Edits to a nanobody directed at a Pseudomonas addiction module antitoxin

An aspartate at the end of a helix marked the site on the target, an addiction module antitoxin from Pseudomonas, offering both a charged side chain and accessible backbone beside a leucine-bearing loop. All structures described here were computed models of the complex, and all binding outcomes were predictions drawn from them, not measurements.

Target sequence: MVDTELGLIAGKVDLRHFELLLEGTSIRAPALIEALREHLVDGLTASEAWTKHGVNMSQFSRRLDVIRAEHRRAATLSEFYPKR

Starting nanobody: EVQLVESGGGLVQAGGSLRLFCAASGFAFADYNMAWLRQAPGKRREWVALINTRGRTHYADSVKDRFTISRDNAKNTVSLQMNSLKPEDTAIYFCARSDAGEYDLWGQGTQVTVSS

Here is the predicted structure of the unmutated complex.
Amino acid sequence: MVDTELGLIAGKVDLRHFELLLEGTSIRAPALIEALREHLVDGLTASEAWTKHGVNMSQFSRRLDVIRAEHRRAATLSEFYPKR
Amino acid sequence: EVQLVESGGGLVQAGGSLRLFCAASGFAFADYNMAWLRQAPGKRREWVALINTRGRTHYADSVKDRFTISRDNAKNTVSLQMNSLKPEDTAIYFCARSDAGEYDLWGQGTQVTVSS
Repeated sequence: MVDTELGLIAGKVDLRHFELLLEGTSIRAPALIEALREHLVDGLTASEAWTKHGVNMSQFSRRLDVIRAEHRRAATLSEFYPKR
Repeated sequence: EVQLVESGGGLVQAGGSLRLFCAASGFAFADYNMAWLRQAPGKRREWVALINTRGRTHYADSVKDRFTISRDNAKNTVSLQMNSLKPEDTAIYFCARSDAGEYDLWGQGTQVTVSS
């Protein structure tokens, strides 16, 4: 509940949630995907994650924003799906 | 009072082992990721290891397979087992609480000195 209203909280994102968001983007590079996952799901700081995987800081930051945008889109769309 | 207190540092010969401990108090320890970082003289503080709330561990390449981070949520402690120590492991070691991918609480640090 708080996550959908306040955005994705690093270290608190569910793995399946991350995978679903990723599917809605064009992000495909394995090292970048691992860095994003370790930040959002496992809770490494952004710089720890991109450094560990040898990913460019600017590329990591832009792709993190892409994931956040997909999250906001999905959260908005959820208003049109019944909860059970 | 919210705090982290490290212990277990000391002087050890190269090839030896040490175990560091971090005692947490004043917060819901089980809800936070915990990490160890270190700072050698004249160098930037660097990340060493992280353990998340689900117990998944991550290590810097320089310590992988030599160091083991663990936590005991019943005792509100996180520990770092350091084996096969090298002189380059000499540093002040800090325990840190991570929240939302940022470190927001630090211990005082404990000195580890590895002699050649």

Residues are numbered sequentially along each chain, not by an antibody scheme. At the start, the binder's Arg56 formed a salt bridge with that aspartate, Asp42, and its Asn33 and Arg54 hydrogen-bonded to the target backbone at Asp42 and Val41, respectively. Binder Trp47, Leu50 and His58 gathered around target Leu44, while binder Tyr103 lay against target Thr45 and Glu48. Each design was made from, and compared with, the best one so far, called the template.

1. Tyr103→Val replaced the CDR3 tyrosine that rested on target Thr45 and Glu48 and hydrogen-bonded to the latter. The design scored far below the template. No reliable pose emerged, plausibly because valine has neither the ring's reach nor a side-chain donor for the glutamate.

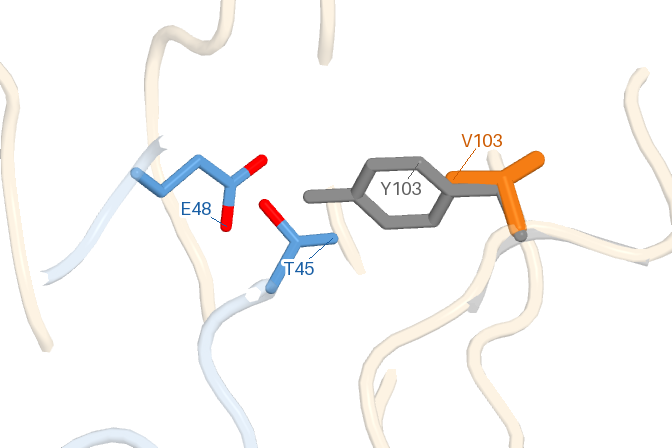
Tyr103→Val laid onto the template's pose, with the old side chain gray, the new one orange, and target Thr45 and Glu48 blue. The close-ups each come from a single predicted structure, whose polar contacts are dashed; some don't hold up in repeat predictions, and the text doesn't count them.

2. Arg54→Asn in CDR2 was paired with Ser98→Val in CDR3. The arginine had bonded to the backbone of target Val41, and the serine had grazed target Gly43. The calculation strongly disfavored the pair and could not place the binder with confidence. Lost reach at 54 or added bulk at 98 could have been responsible.

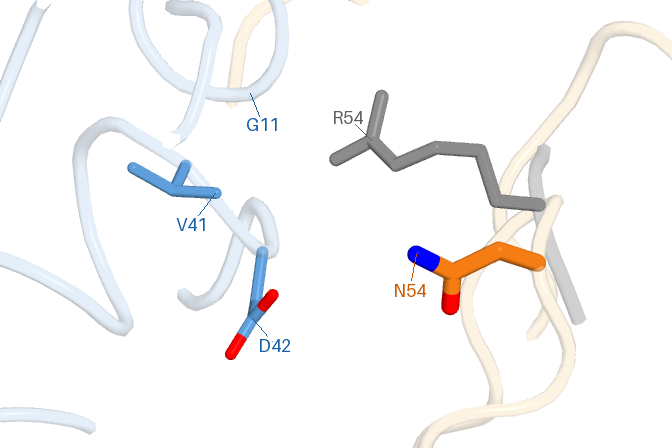
Arg54→Asn with target Gly11, Val41 and Asp42.

3. Phe29→Leu altered a CDR1 residue with no steady target contact. Predicted binding was essentially unchanged, and the template was retained. Leucine also made no lasting contact. Elsewhere, binder Trp47 met target Lys52 and binder Asp99 formed a salt bridge with target Lys12, without evident net benefit.

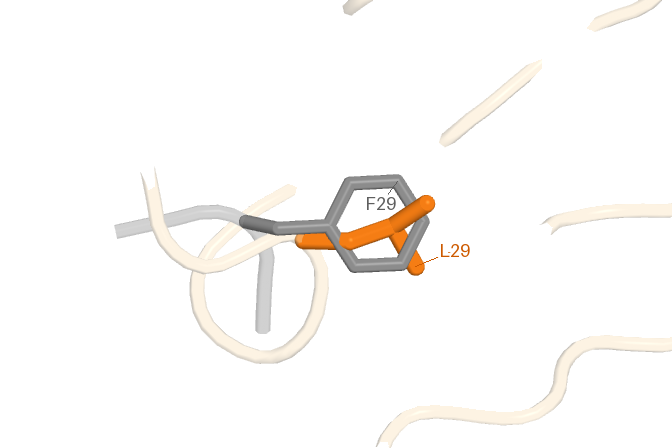
Phe29→Leu, with no target residue near enough to draw.

4. Leu50→Phe changed a CDR2 residue that lay against target Leu44. The edit was predicted to improve binding greatly, and this design became the template. The ring covered target Asp42 and Gly43 as well as Leu44, probably because a broad, flat side chain fits the surface left open by a glycine. Binder Asn52 took over from Asn33 in bonding to the Asp42 backbone, and binder Arg56 settled against that aspartate.

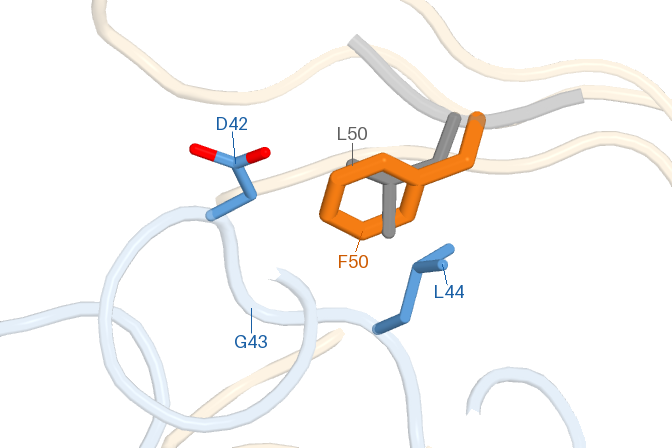
Leu50→Phe with target Asp42, Gly43 and Leu44.

5. Arg56→Phe in CDR2 accompanied Gly101→Asn in CDR3. The arginine had paired with target Asp42 while lying near the like-charged target Arg37; the glycine had skimmed target Ala10 and the stretch from Gly43 to Ala46. The result scored far below the template. Phe56 only brushed Asp42 and Asn101 only Thr45, although binder Ala100 gained contact with Ala10 and Gly43. The lost salt bridge, a displaced CDR3 or both may have mattered.

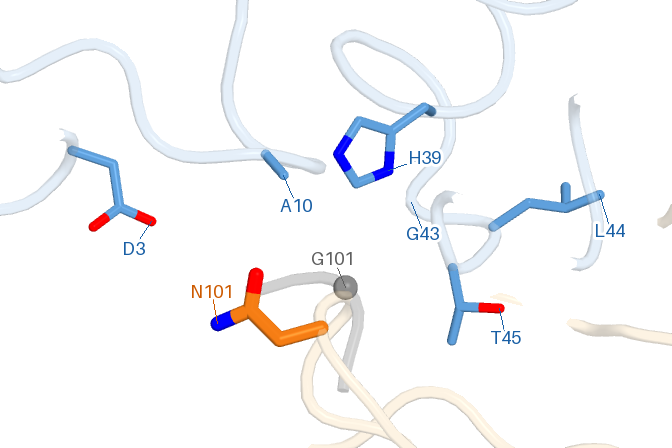
Gly101→Asn with target Asp3, Ala10, His39, Gly43, Leu44 and Thr45.

6. Arg56→Asn and Tyr103→Thr exchanged the binder's salt-bridge partner for target Asp42 and its ring on target Thr45 and Glu48. Together they were predicted to impair binding severely. The model gave no dependable pose, as in design 1, so losing the tyrosine may have been sufficient.

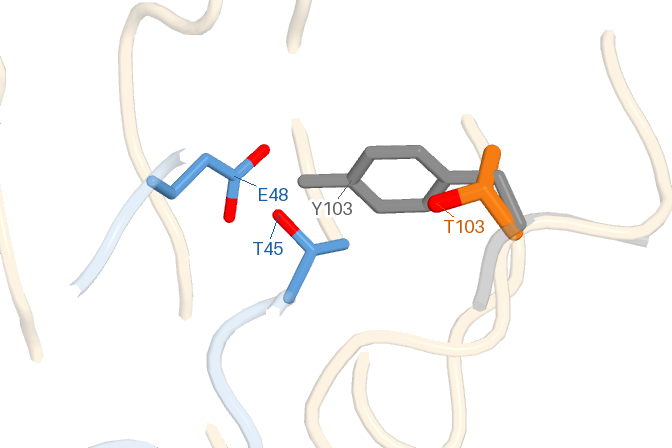
Tyr103→Thr laid onto the template's pose, with target Thr45 and Glu48.

7. Arg56→Thr was combined with Glu102→Lys in CDR3. The arginine had bridged to target Asp42 near target Arg37, and the glutamate had lightly touched target Thr45. The calculation favored the design, and both edits were carried forward. Thr56 merely grazed Asp42, and Lys102 stayed marginal at Thr45, so the salt bridge was dispensable in this setting. Relief of repulsion from Arg37, or a charge at 102 better suited to a site bearing several carboxylates, might explain the gain, but neither edit was isolated.

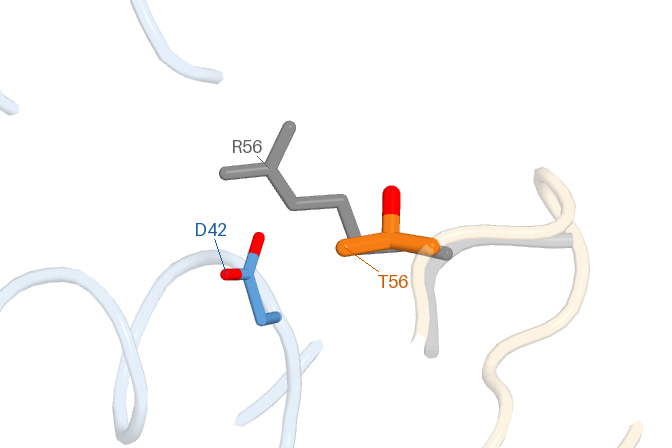
Arg56→Thr with target Asp42.

8. Tyr103→Asp put an acid in place of the binder ring that met target Thr45 and Glu48. This design fell far below the template and had no trustworthy pose. A short carboxylate would be expected to forfeit the packing and to repel Glu48.

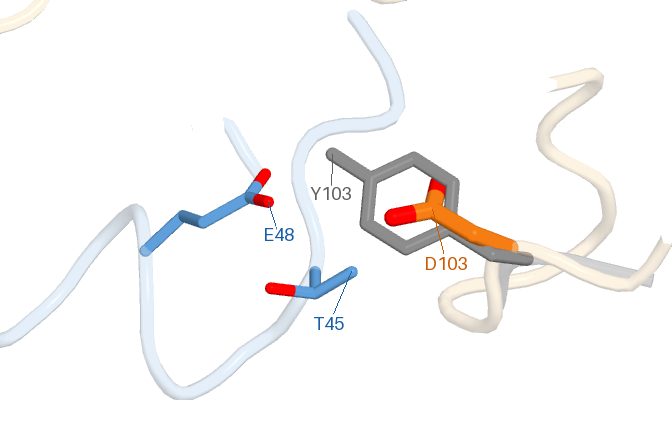
Tyr103→Asp laid onto the template's pose, with target Thr45 and Glu48.

9. Asn33→Asp in CDR1 and Tyr59→Trp in CDR2 changed residues in light contact with the target, the first at Asp42 and Gly43, the second at Lys52. The pair was heavily disfavored by the calculation. The binder adopted a different pose, with Asp33 hydrogen-bonded to target Ser58 and Trp59 just reaching target Ser47. Repulsion between the new acid and Asp42 was one possible cause, and the larger ring another.

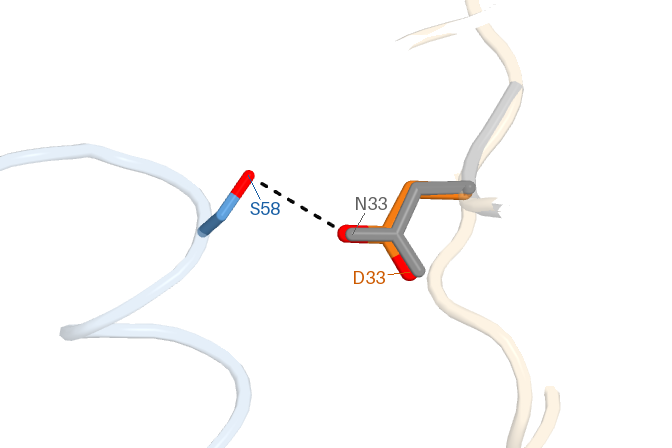
Asn33→Asp with target Ser58, the earlier binder laid onto this design's pose.

10. Asn52→His in CDR2 and Tyr103→His replaced the binder's hydrogen-bond partners for the target's Asp42 backbone and Glu48, respectively. A large impairment of binding was predicted. His103 kept the Glu48 bond and the Thr45 contact but no longer packed against Glu48. His52 leaned on Asp42 without bonding, and binder Arg54 lost its bond to target Val41. New packing by binder Trp47 and His58 apparently could not make up for these losses.

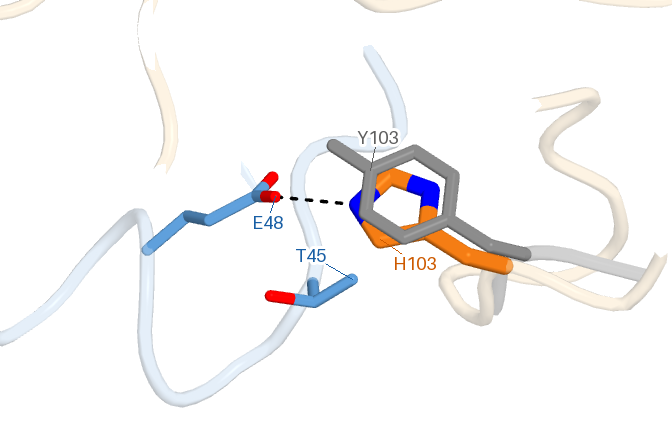
Tyr103→His with target Thr45 and Glu48.

11. Arg54→Phe and Gly101→Phe placed rings where the binder had bonded to the target's Val41 backbone and skimmed its Ala10 and Gly43 to Ala46. The design scored far below the template, and its pose was uncertain. Phenylalanine cannot donate the arginine's hydrogen bond, and it may not have fitted at 101.

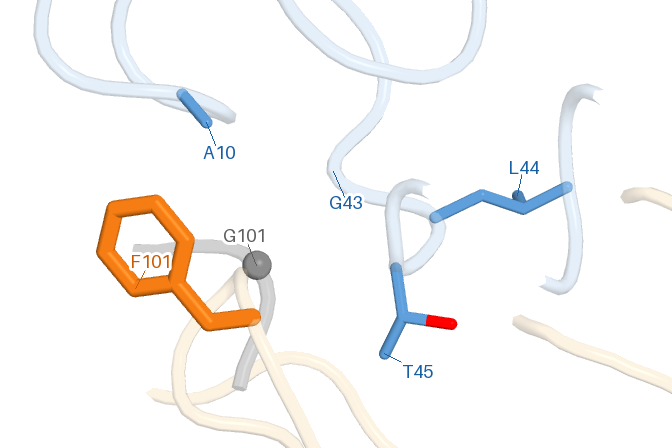
Gly101→Phe with target Ala10, Gly43, Leu44 and Thr45.

12. Tyr59→Arg and Tyr103→Phe edited one binder tyrosine at the edge of target Lys52 and another on target Thr45 and Glu48. The calculation strongly disfavored the combination and settled on no clear pose. Loss of the hydroxyl that bonded to Glu48 was a possible reason, as was a new positive charge near Lys52.

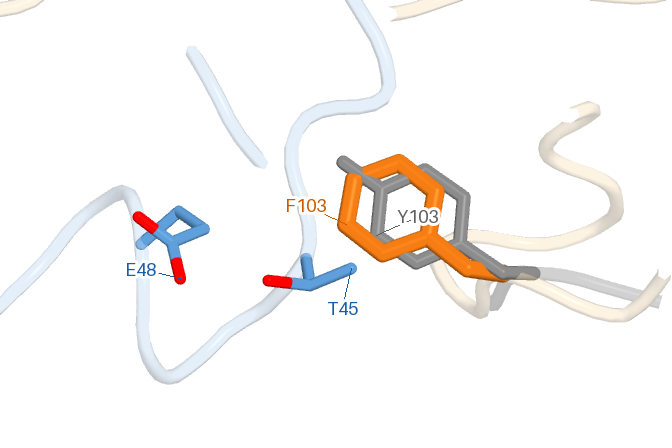
Tyr103→Phe with target Thr45 and Glu48.

13. Asn52→Gln added one methylene to the binder amide that bonded to the backbone of target Asp42. This edit alone was predicted to impair binding greatly. Gln52 rested on Asp42 without the bond, binder Phe50 lost its packing on Asp42, and binder Arg54 released target Val41. Histidine at 52 had been accompanied by the loss of the same backbone bonds, suggesting that the position needed asparagine's exact size and geometry.

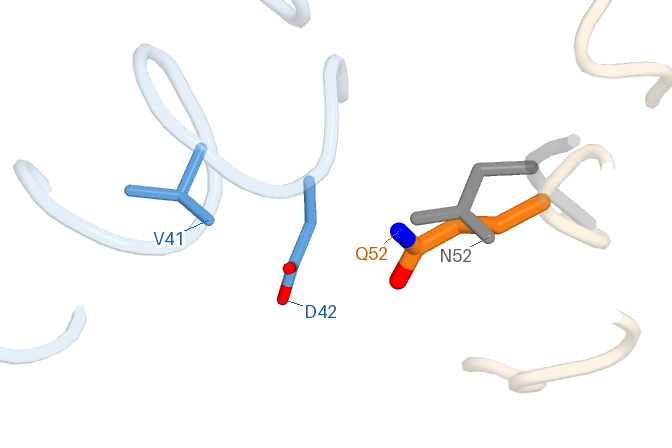
Asn52→Gln with target Val41 and Asp42.

14. Arg54→Gln and Gly101→Arg changed the binder's donor to the target Val41 backbone and its glycine alongside target Gly43 to Ala46. The design scored below the template. Gln54 made no steady contact, Arg101 only grazed Thr45, and a salt bridge present in the template, from binder Asp99 to target Lys12, was lost. Extra packing by binder Trp47, Thr56 and His58 seemingly did not compensate.

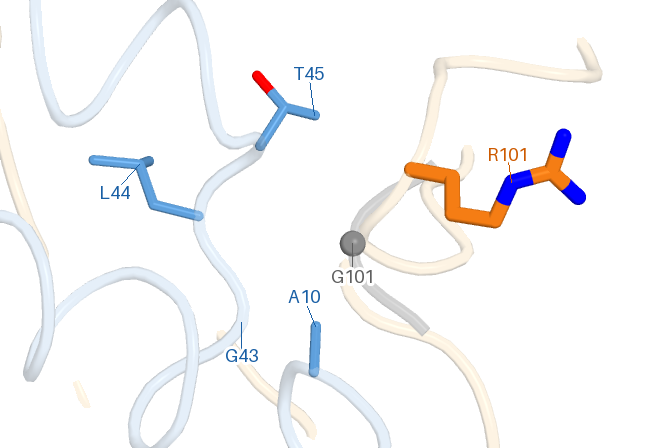
Gly101→Arg with target Ala10, Gly43, Leu44 and Thr45.

15. Arg54→Gly came with Ala100→Val in CDR3. The arginine had bonded to target Val41, and the alanine had brushed target Ile9 and Ala10. The pair was strongly disfavored by the calculation. Val100 packed against Ile9, but Gly54 had no stable contact, and binder Asp99 again parted from target Lys12. The polar losses probably outweighed the hydrophobic gain.

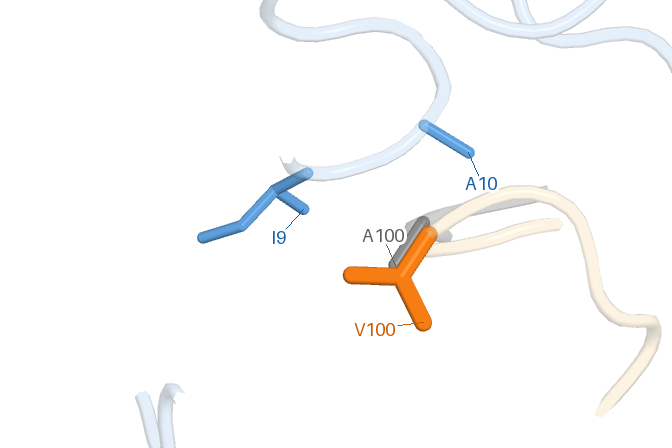
Ala100→Val with target Ile9 and Ala10.

16. Asn33→Thr and Gly101→Leu altered binder residues that lightly touched the target, at Asp42 and Gly43 and at Ala10 and Gly43 to Ala46, respectively. These edits were predicted to impair binding severely. No reliable complex was obtained; crowding by leucine was plausible, though the threonine may have contributed.

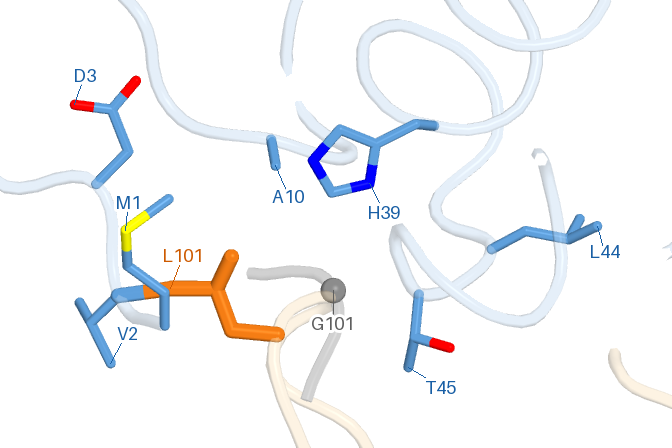
Gly101→Leu with target Met1, Val2, Asp3, Ala10, His39, Leu44 and Thr45.

17. Gly101→Gln was made alone, at the CDR3 position running beside target Ala10 and Gly43 to Ala46. It scored below the template. Glutamine retained only a faint contact with Thr45, binder Ala100 packed against Ala10 and Gly43, and the bridge from binder Asp99 to target Lys12 disappeared. Making room for a side chain appeared to rearrange the loop.

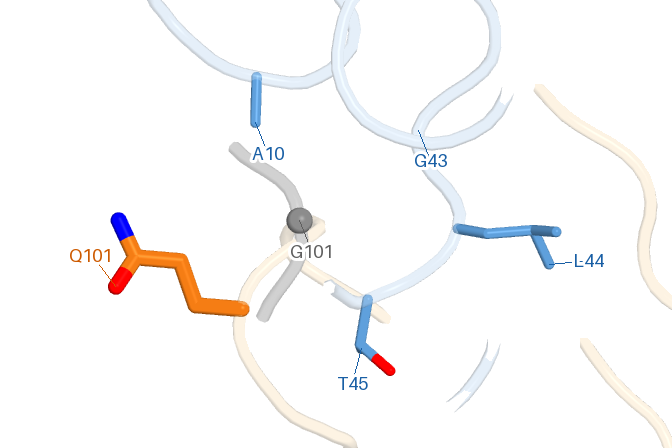
Gly101→Gln with target Ala10, Gly43, Leu44 and Thr45.

18. Gly101→Ile introduced a branched hydrophobic residue where the same glycine skimmed the target. The calculation disfavored it by a wide margin, leaving the pose unresolved. Branching next to the backbone was presumably harder to accommodate than flexible glutamine or arginine.

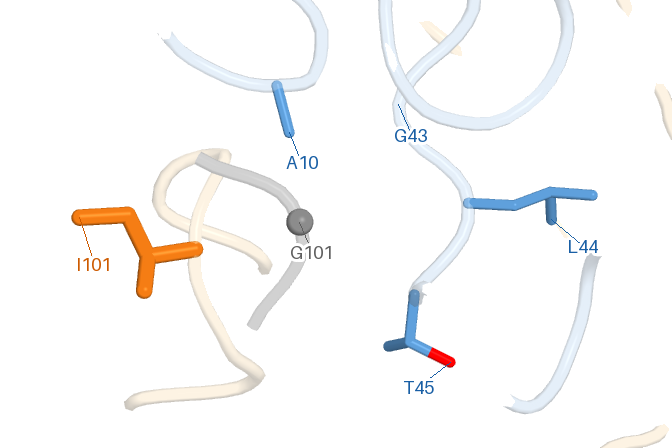
Gly101→Ile laid onto the template's pose, with target Ala10, Gly43, Leu44 and Thr45.

19. Ala28→Thr in CDR1 was paired with Ser98→Gly in CDR3. The alanine had no steady target contact, and the serine had just reached target Gly43. The design scored above the template, and both edits were kept. Neither new residue held a steady contact, so the contacts did not explain the gain, and neither edit could be credited alone.

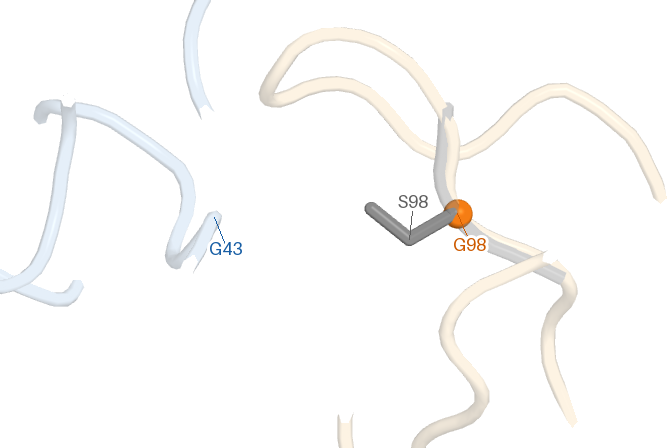
Ser98→Gly with target Gly43.

Design 19 was the best overall. It carried Ala28→Thr, Leu50→Phe, Arg56→Thr, Ser98→Gly and Glu102→Lys, scored far above the starting nanobody, and had a confidently predicted interface.

Final nanobody: EVQLVESGGGLVQAGGSLRLFCAASGFTFADYNMAWLRQAPGKRREWVAFINTRGTTHYADSVKDRFTISRDNAKNTVSLQMNSLKPEDTAIYFCARGDAGKYDLWGQGTQVTVSS

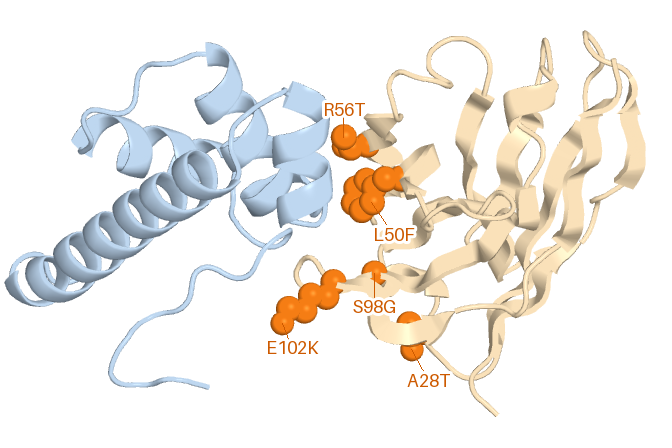
The whole final complex, with the target pale blue, the binder pale orange and the side chains that differ from the start as orange spheres.

The predictions favored a binder that surrounded target Leu44 with rings and hydrogen-bonded to the neighboring helix end. Binder Phe50, the only edit shown to help on its own, spanned target Asp42 to Leu44. Framework Trp47 covered target Leu44, Glu48 and Lys52, while binder His58 lay on target Glu38 and Leu44 and bonded to Asp42 and Lys52; neither of these binder positions was varied. The target backbone at Asp42 and Val41 was best served by a short asparagine at binder position 52 and a long arginine at 54, although the arginine was only ever replaced alongside another edit. In CDR3, the favored arrangement had Asp99 paired with target Lys12, glycine at 101, and a tyrosine at 103 supplying both a ring and a hydroxyl to the target's Thr45 and Glu48 patch.

A salt bridge from binder position 56 to target Asp42 was not required. The calculation disfavored every design that enlarged binder Asn52, replaced Arg54 or Tyr103, or added a side chain at 101, even when new packing appeared elsewhere.